The target is an XRE family transcriptional regulator from Bacteroidales.

Target sequence: MNQIFIGKSIEYELRNQERSVVWLARKLNCNRTNIYKIFNRSTIDTELLLRISNVLQRNFFEEYINRLDFTKEADA

Starting antibody Fv, numbered sequentially along each chain: VH: QVQLVQSGAEVKKPGASVKVSCKASGYTITNSVIHWVRQAPGQGLEWMGRINVNSDYTKYAPRLQDRVTMTRDTSTSTVYMELSSLRSEDTAVYYCARFEPYSESYWGQGTTVTVSS VL: DVVMTQSPLSLPVTLGQPASISCKSSQSLATRSGNINLNWFQQRPGQSPRRLIYWVDIRASGVPDRFSGSGSGTDFTLKISRVEAEDVGVYYCMQWGADSSTFGQGTRLEIK

A model of the two together, with the target as the first chain:
Amino acid sequence: MNQIFIGKSIEYELRNQERSVVWLARKLNCNRTNIYKIFNRSTIDTELLLRISNVLQRNFFEEYINRLDFTKEADA
Amino acid sequence: QVQLVQSGAEVKKPGASVKVSCKASGYTITNSVIHWVRQAPGQGLEWMGRINVNSDYTKYAPRLQDRVTMTRDTSTSTVYMELSSLRSEDTAVYYCARFEPYSESYWGQGTTVTVSS
Amino acid sequence: DVVMTQSPLSLPVTLGQPASISCKSSQSLATRSGNINLNWFQQRPGQSPRRLIYWVDIRASGVPDRFSGSGSGTDFTLKISRVEAEDVGVYYCMQWGADSSTFGQGTRLEIK
Repeated sequence: MNQIFIGKSIEYELRNQERSVVWLARKLNCNRTNIYKIFNRSTIDTELLLRISNVLQRNFFEEYINRLDFTKEADA
Repeated sequence: QVQLVQSGAEVKKPGASVKVSCKASGYTITNSVIHWVRQAPGQGLEWMGRINVNSDYTKYAPRLQDRVTMTRDTSTSTVYMELSSLRSEDTAVYYCARFEPYSESYWGQGTTVTVSS
Repeated sequence: DVVMTQSPLSLPVTLGQPASISCKSSQSLATRSGNINLNWFQQRPGQSPRRLIYWVDIRASGVPDRFSGSGSGTDFTLKISRVEAEDVGVYYCMQWGADSSTFGQGTRLEIK
């Protein structure tokens, strides 16, 4: 199962919406440096992911939902 | 079981328009960026544009931007690509695709559009 | 607009031998954060394309580990460690940028 790079996904969604890093920082009530750190993270906590998903109106949890795999664990 | 299902083949005369549909089956299309890519006979892939289905924002290839329109109907999980002022060089297989890095990738089966007098 | 240039355009390979395909962009693909959305697609004869690699070097689900991607800046490479008969087809690099996306012209891989 391939690793999720959630920060990369957030950056590309922001760019596809033509929103600036400054705009996102304002919406999240943090500075630009914190946004660039988010873009470089492979994981973030679920509360932050929920906030970002609501700000961008994009369901980033879908990456994790699509990777759920119940077929192997059932064999144990 | 997730599929992108496209409308059937079309034959058009020069100067006409064509509208190709792309319907998501097995998932809701609204959390997607859908690309349109065409391939002329014997040639490579050409990116035509994309639509962010949630935001309705579009980007088009510069060569096509004055002739192409991409739209969506979220209630039917369908996106559309319309190409106007058709020319013989627009003869191609047209694909819709989802290949966002953070999701599974899917390609439609392709729609052949033939432009001939 | 970003031009993607592939080489070679035709690649005959002996079964079991390695293959390497180059893709060069007309400008750096990195964002300010250093992220690069560079993809590789395979199109087998008569089929729709499928994604092999995203984020430069991450294999898509179901892609064999004999496929690997690498590169940075403007220079990117797809490698097949041992070519199999099922690998016949055309390979495309593709950049997904903020303004537009572009494909390379394709590399036809054939078994000689």

All structures and effects on binding here are computational predictions, not measurements.

## Trial 1: light-chain Asn37Phe

Asn37, in CDR-L1, rests against target Tyr12 and hydrogen-bonds to it through its own backbone. Asn37Phe is likely an improvement, and it enters the working design. The new ring spans target Lys8, Glu11 and Tyr12, and probably helps by covering more of this helix. Elsewhere, heavy-chain Arg50 gains a salt bridge to target Glu18, while heavy-chain Asn31 loses target Asn59 and Glu62.

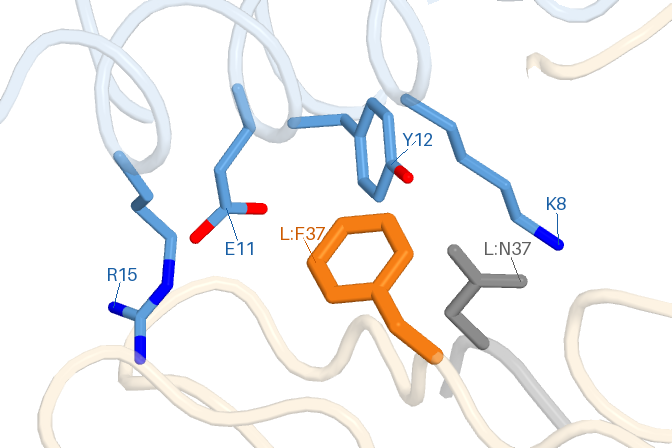
Light-chain Asn37Phe, with the old side chain gray, the new one orange, and target Lys8, Glu11, Tyr12 and Arg15 blue. Only one of the repeated predictions is pictured each time, with dashes for its possible hydrogen bonds; the description keeps to bonds found in a majority of the models.

## Trial 2: light-chain Thr31Ile

Thr31, in CDR-L1, touches target Glu11 and Arg15 and hydrogen-bonds to the glutamate. Against the working design, Thr31Ile is predicted to be weaker. Isoleucine still touches both residues but has no hydroxyl to offer the carboxylate, which probably explains the loss.

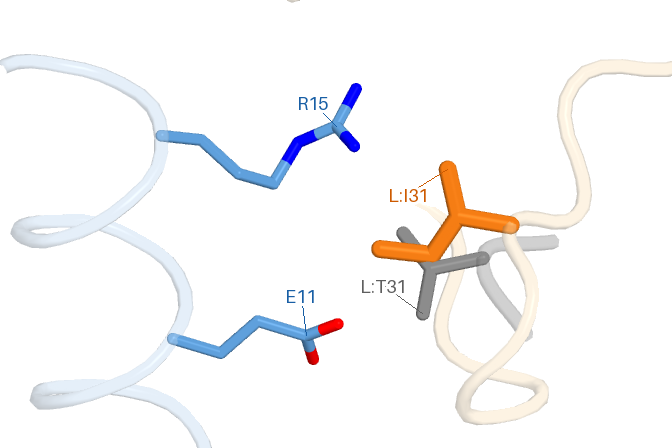
Light-chain Thr31Ile beside target Glu11 and Arg15.

## Trial 3: heavy-chain Tyr102Ile, light-chain Arg32Glu

Tyr102, in CDR-H3, contacts target Ile4 and Glu63 and hydrogen-bonds to the backbone of target Phe5. Light-chain Arg32 lies against target Tyr36, near the like-charged target Arg32. The predicted verdict on this variant: an equivalent binder. Isoleucine meets target Ser9, Phe60 and Glu63, while glutamate adds a hydrogen bond to target Tyr36. These contacts and the relief of repulsion may offset the lost tyrosine. Neither replacement is kept.

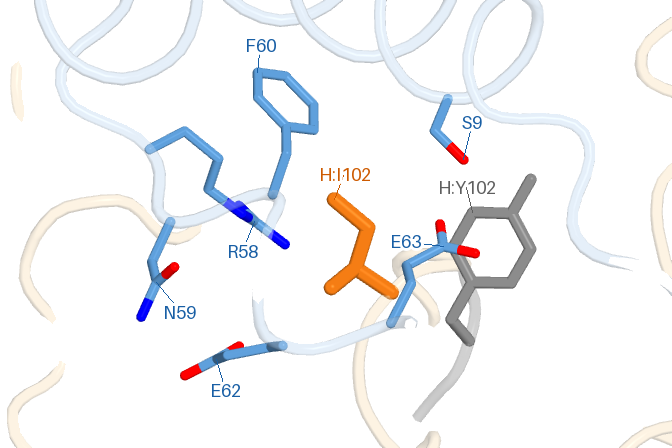
Heavy-chain Tyr102Ile near target Ser9, Phe60 and Glu63, with the old binder overlaid on the new pose.

## Trial 4: heavy-chain Tyr102Leu, light-chain Phe37Asn

Tyr102 reaches target Ile4, Phe5 and Glu63, and Phe37 covers target Lys8, Glu11 and Tyr12. Put simply, the pair is expected to make this binder stick far less tightly. Leucine finds target Phe5, Ile6, Ser9, Glu63 and Arg67, but asparagine only grazes target Tyr12. Given trial 1, losing the light-chain ring probably accounts for part of the drop.

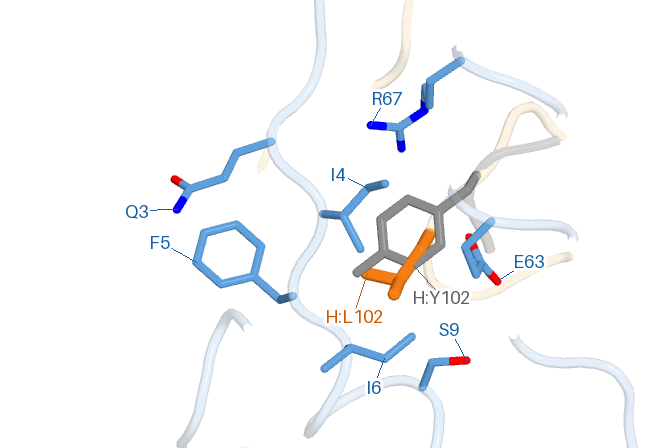
Heavy-chain Tyr102Leu among target Phe5, Ile6, Ser9, Glu63 and Arg67.

## Trial 5: light-chain Arg32Val and Ser33Gln

Arg32 leans on target Tyr36, while Ser33 touches target Phe39 and hydrogen-bonds to target Glu11 and Asn40. The pair is likely a large setback. Valine makes no lasting contact, and glutamine lies against target Tyr36 and Phe39 without either hydrogen bond. Valine may be too short, glutamine too bulky, or both.

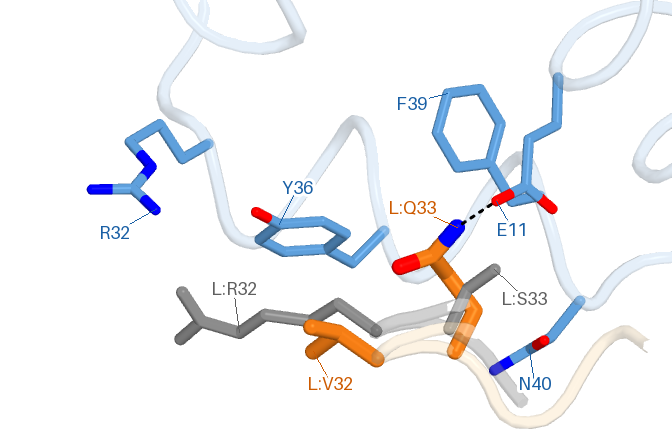
Light-chain Arg32Val and Ser33Gln near target Glu11, Tyr36, Phe39 and Asn40.

## Trial 6: heavy-chain Tyr102Lys, light-chain Ala98Tyr

Tyr102 bridges the target's N-terminal loop and Glu63, while Ala98, in CDR-L3, brushes target Arg15 and Glu18. Compared with the working design, predicted binding is far weaker. Lysine retains only target Glu63, and the new tyrosine merely skims target Arg15. Light-chain Thr31 also loses target Glu11, so the variant seems to give up useful contacts for little return.

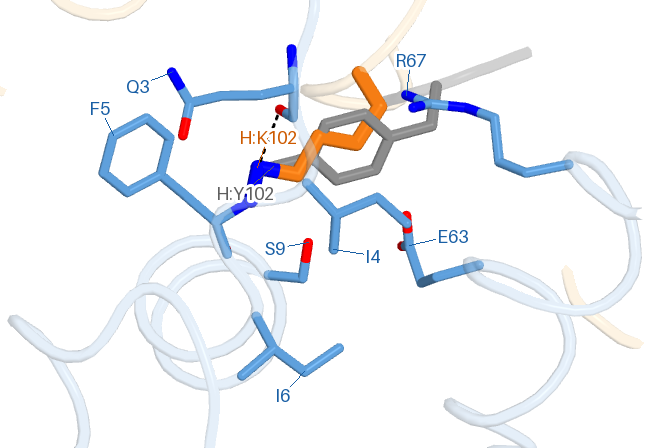
Heavy-chain Tyr102Lys with target Ile4, Phe5 and Glu63.

## Trial 7: heavy-chain Lys59Ser, light-chain Trp55Glu

Lys59, in CDR-H2, forms a salt bridge with target Glu18, and Trp55, in CDR-L2, covers target Lys8, Ser9 and Tyr12. The computed verdict: a severely impaired binder. The complex cannot be modelled reliably, so the new contacts are unknown. Losing either the charge pair or the broad aromatic surface could be responsible.

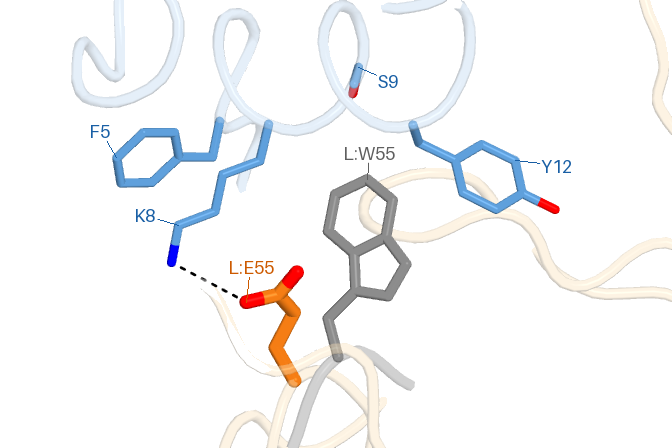
Light-chain Trp55Glu with target Phe5, Lys8, Ser9 and Tyr12.

## Trial 8: heavy-chain Tyr57Leu, light-chain Ala98Pro

Tyr57, in CDR-H2, rests on target Glu18, and Ala98 lightly touches target Arg15 and Glu18. In short, the pair is predicted to leave this binder sticking much as before. Leucine keeps the target Glu18 contact and proline stays peripheral, suggesting that heavy-chain position 57 needs no ring. The working design is unchanged.

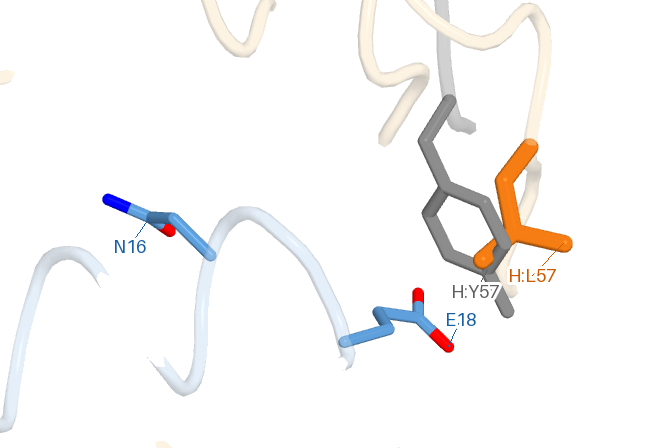
Heavy-chain Tyr57Leu beside target Asn16 and Glu18.

## Trial 9: heavy-chain Tyr57Phe and Phe99Asp

Tyr57 contacts target Glu18, while Phe99, in CDR-H3, hardly reaches target Tyr12. These replacements are likely a wash, and are not kept. Phenylalanine preserves the target Glu18 contact, and aspartate hydrogen-bonds to target Tyr12. The cost of stripping water from a carboxylate may cancel that gain.

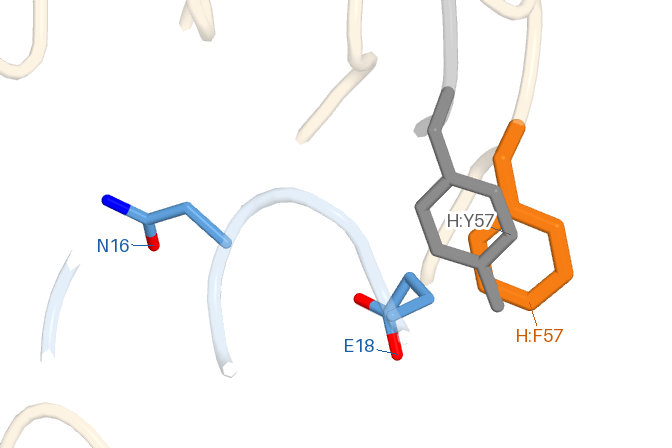
Heavy-chain Tyr57Phe beside target Asn16 and Glu18.

## Trial 10: light-chain Arg32Lys and Phe37Glu

Arg32 touches target Tyr36, and Phe37 spans target Lys8, Glu11 and Tyr12. Relative to the working design, modelled binding is weaker. Lysine keeps target Tyr36, but glutamate reaches only target Tyr12. Reduced coverage of the helix is the likelier cause, though the replacements are not tested separately.

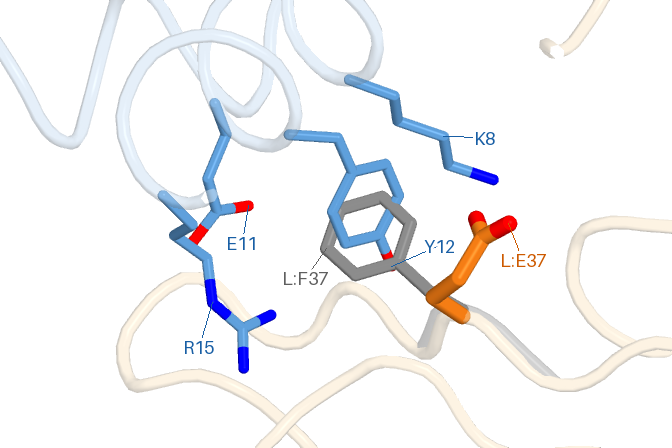
Light-chain Phe37Glu with target Lys8, Glu11, Tyr12 and Arg15.

## Trial 11: heavy-chain Asn54Lys and Ser55Tyr

Neither CDR-H2 residue touches the target consistently in the working design. The pair is likely an improvement, and both replacements carry forward. Lysine hydrogen-bonds to the backbone of target Gln57, while tyrosine lies against target Gln17 and bonds to the backbone of target Leu56. The longer side chains appear to close a gap, though their separate contributions are unknown.

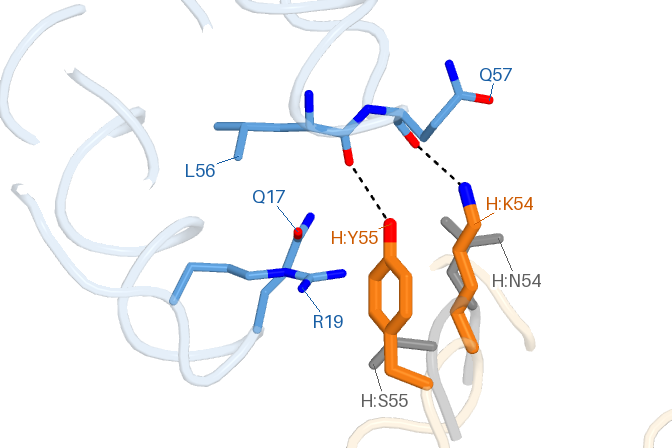
Heavy-chain Asn54Lys and Ser55Tyr near target Gln17, Leu56 and Gln57.

## Trial 12: heavy-chain Tyr57Leu, light-chain Ser33Ala

Tyr57 now contacts target Gln17 and Glu18, while Ser33 touches target Phe39 and hydrogen-bonds to target Glu11. Put simply, the pair is predicted to make this binder stick more tightly, and both join the working design. Leucine keeps the tyrosine's contacts. Alanine stays on target Phe39, loses the bond to target Glu11 and uses its backbone to bond to target Asn40. The neutral result with Tyr57Leu in trial 8 hints that alanine's compact fit helps, but the backgrounds differ.

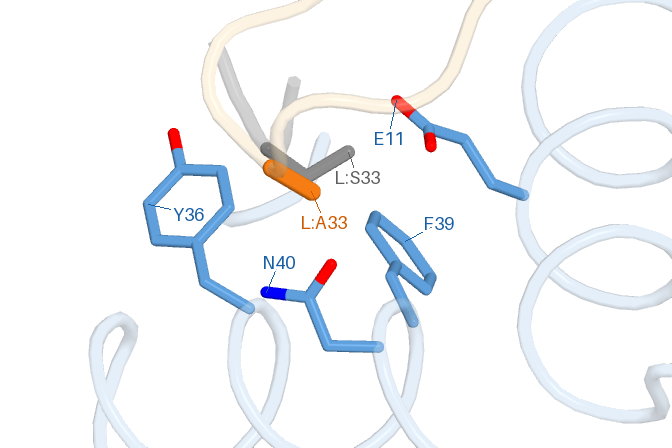
Light-chain Ser33Ala with target Glu11, Tyr36, Phe39 and Asn40.

## Trial 13: heavy-chain Tyr102Val, light-chain Thr31His

Tyr102 engages target Ile4, Phe5 and Glu63, and Thr31 engages target Glu11 and Arg15. Against the working design, this variant is predicted to be far weaker. Valine keeps only target Glu63, and histidine finds no stable partner. Both losses may contribute, the second echoing the missing hydroxyl in trial 2.

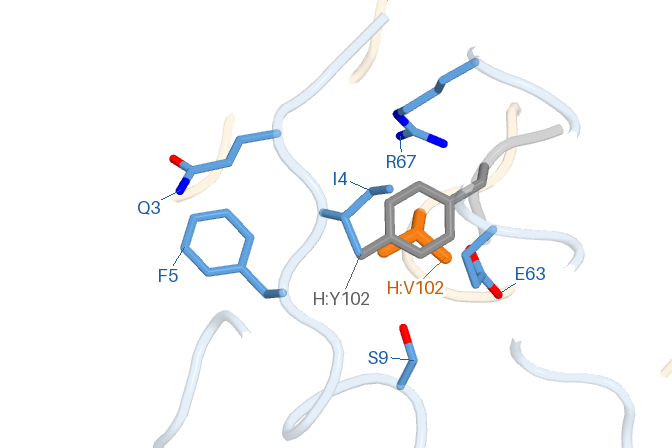
Heavy-chain Tyr102Val with target Ile4, Phe5 and Glu63.

## Trial 14: heavy-chain Tyr55Phe

Tyr55 sits against target Gln17 and hydrogen-bonds to it and to the backbone of target Leu56. The predicted verdict: an equivalent binder. Phenylalanine loses both bonds but still touches target Gln17, suggesting that the hydroxyl adds little. Tyrosine stays.

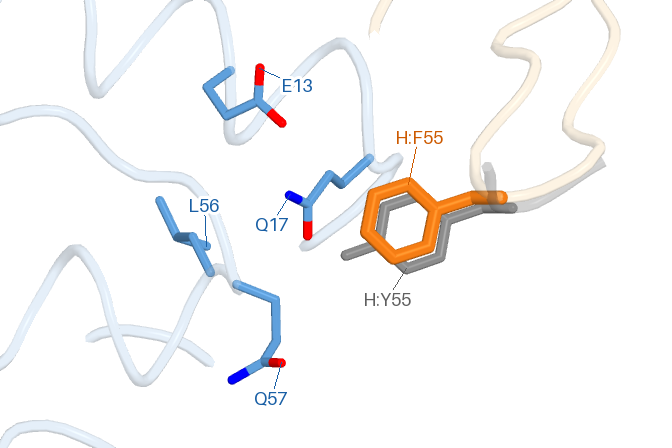
Heavy-chain Tyr55Phe near target Glu13, Gln17, Leu56 and Gln57.

## Trial 15: heavy-chain Tyr55Phe, light-chain Arg32Phe

Tyr55 bonds to target Gln17 and Leu56, and light-chain Arg32 touches target Tyr36 near target Arg32. Simply put, this binder is expected to stick about as tightly as before, and neither replacement is kept. The new rings contact target Gln17 and Tyr36, respectively. Alongside trial 14, this suggests that charge matters little at light-chain position 32.

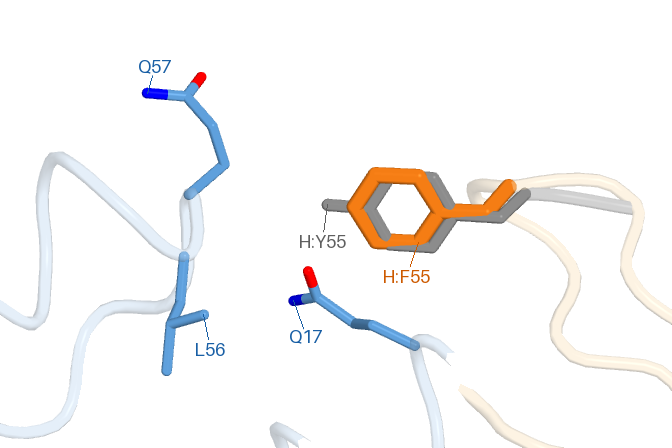
Heavy-chain Tyr55Phe beside target Gln17, Leu56 and Gln57.

## Trial 16: heavy-chain Tyr102Pro, light-chain Ala33Asp

Tyr102 contacts target Ile4, Phe5 and Glu63, and Ala33 contacts target Phe39 and Asn40. The pair is likely a large setback. Proline retains only target Glu63. Aspartate touches target Tyr36 and Phe39 but brings a negative charge near target Glu11. Repulsion and a looser hold on the target's N-terminal loop are both plausible causes.

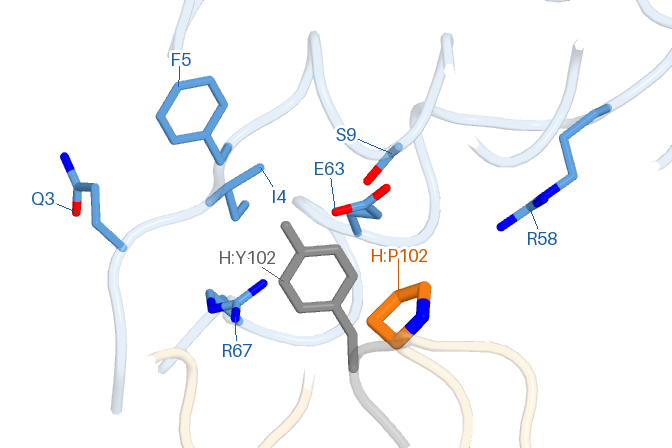
Heavy-chain Tyr102Pro with target Ile4, Phe5 and Glu63.

## The resulting design

The best design comes from trial 12 and is predicted to bind far better than the start. It carries heavy-chain Asn54Lys, Ser55Tyr and Tyr57Leu, and light-chain Ser33Ala and Asn37Phe.

Final sequence: VH: QVQLVQSGAEVKKPGASVKVSCKASGYTITNSVIHWVRQAPGQGLEWMGRINVKYDLTKYAPRLQDRVTMTRDTSTSTVYMELSSLRSEDTAVYYCARFEPYSESYWGQGTTVTVSS VL: DVVMTQSPLSLPVTLGQPASISCKSSQSLATRAGNIFLNWFQQRPGQSPRRLIYWVDIRASGVPDRFSGSGSGTDFTLKISRVEAEDVGVYYCMQWGADSSTFGQGTRLEIK

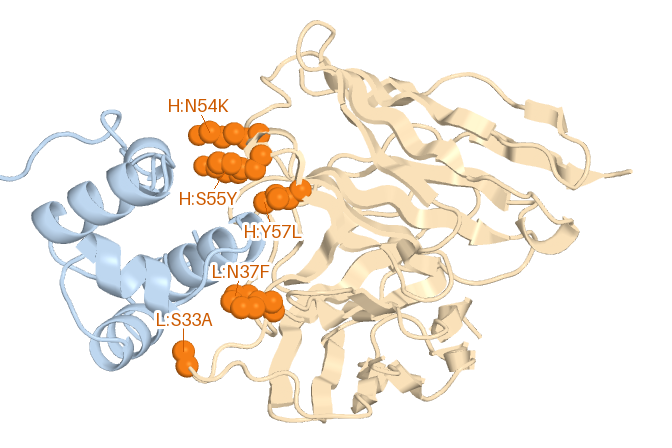
The final complex, with the target pale blue, the binder pale orange and side chains that differ from the start as orange spheres.

## What the predictions favor

The interface centers on the target helix bearing Lys8, Glu11 and Tyr12. Here the predictions favor an aromatic ring at light-chain position 37 and a small hydrogen-bond donor at 31. Light-chain position 33 seems best kept small and uncharged, while 32 tolerates varied side chains that reach target Tyr36.

On the heavy chain, the predictions favor lysine at 54 together with an aromatic ring at 55, and leucine suffices at 57. Tyrosine is the safest choice at 102, although it is never replaced alone and one isoleucine variant holds level.

The predictions argue against acidic residues at light-chain positions 33 and 37, near target Glu11, and against removing light-chain Trp55 and heavy-chain Lys59 together. These cautions all rest on paired replacements.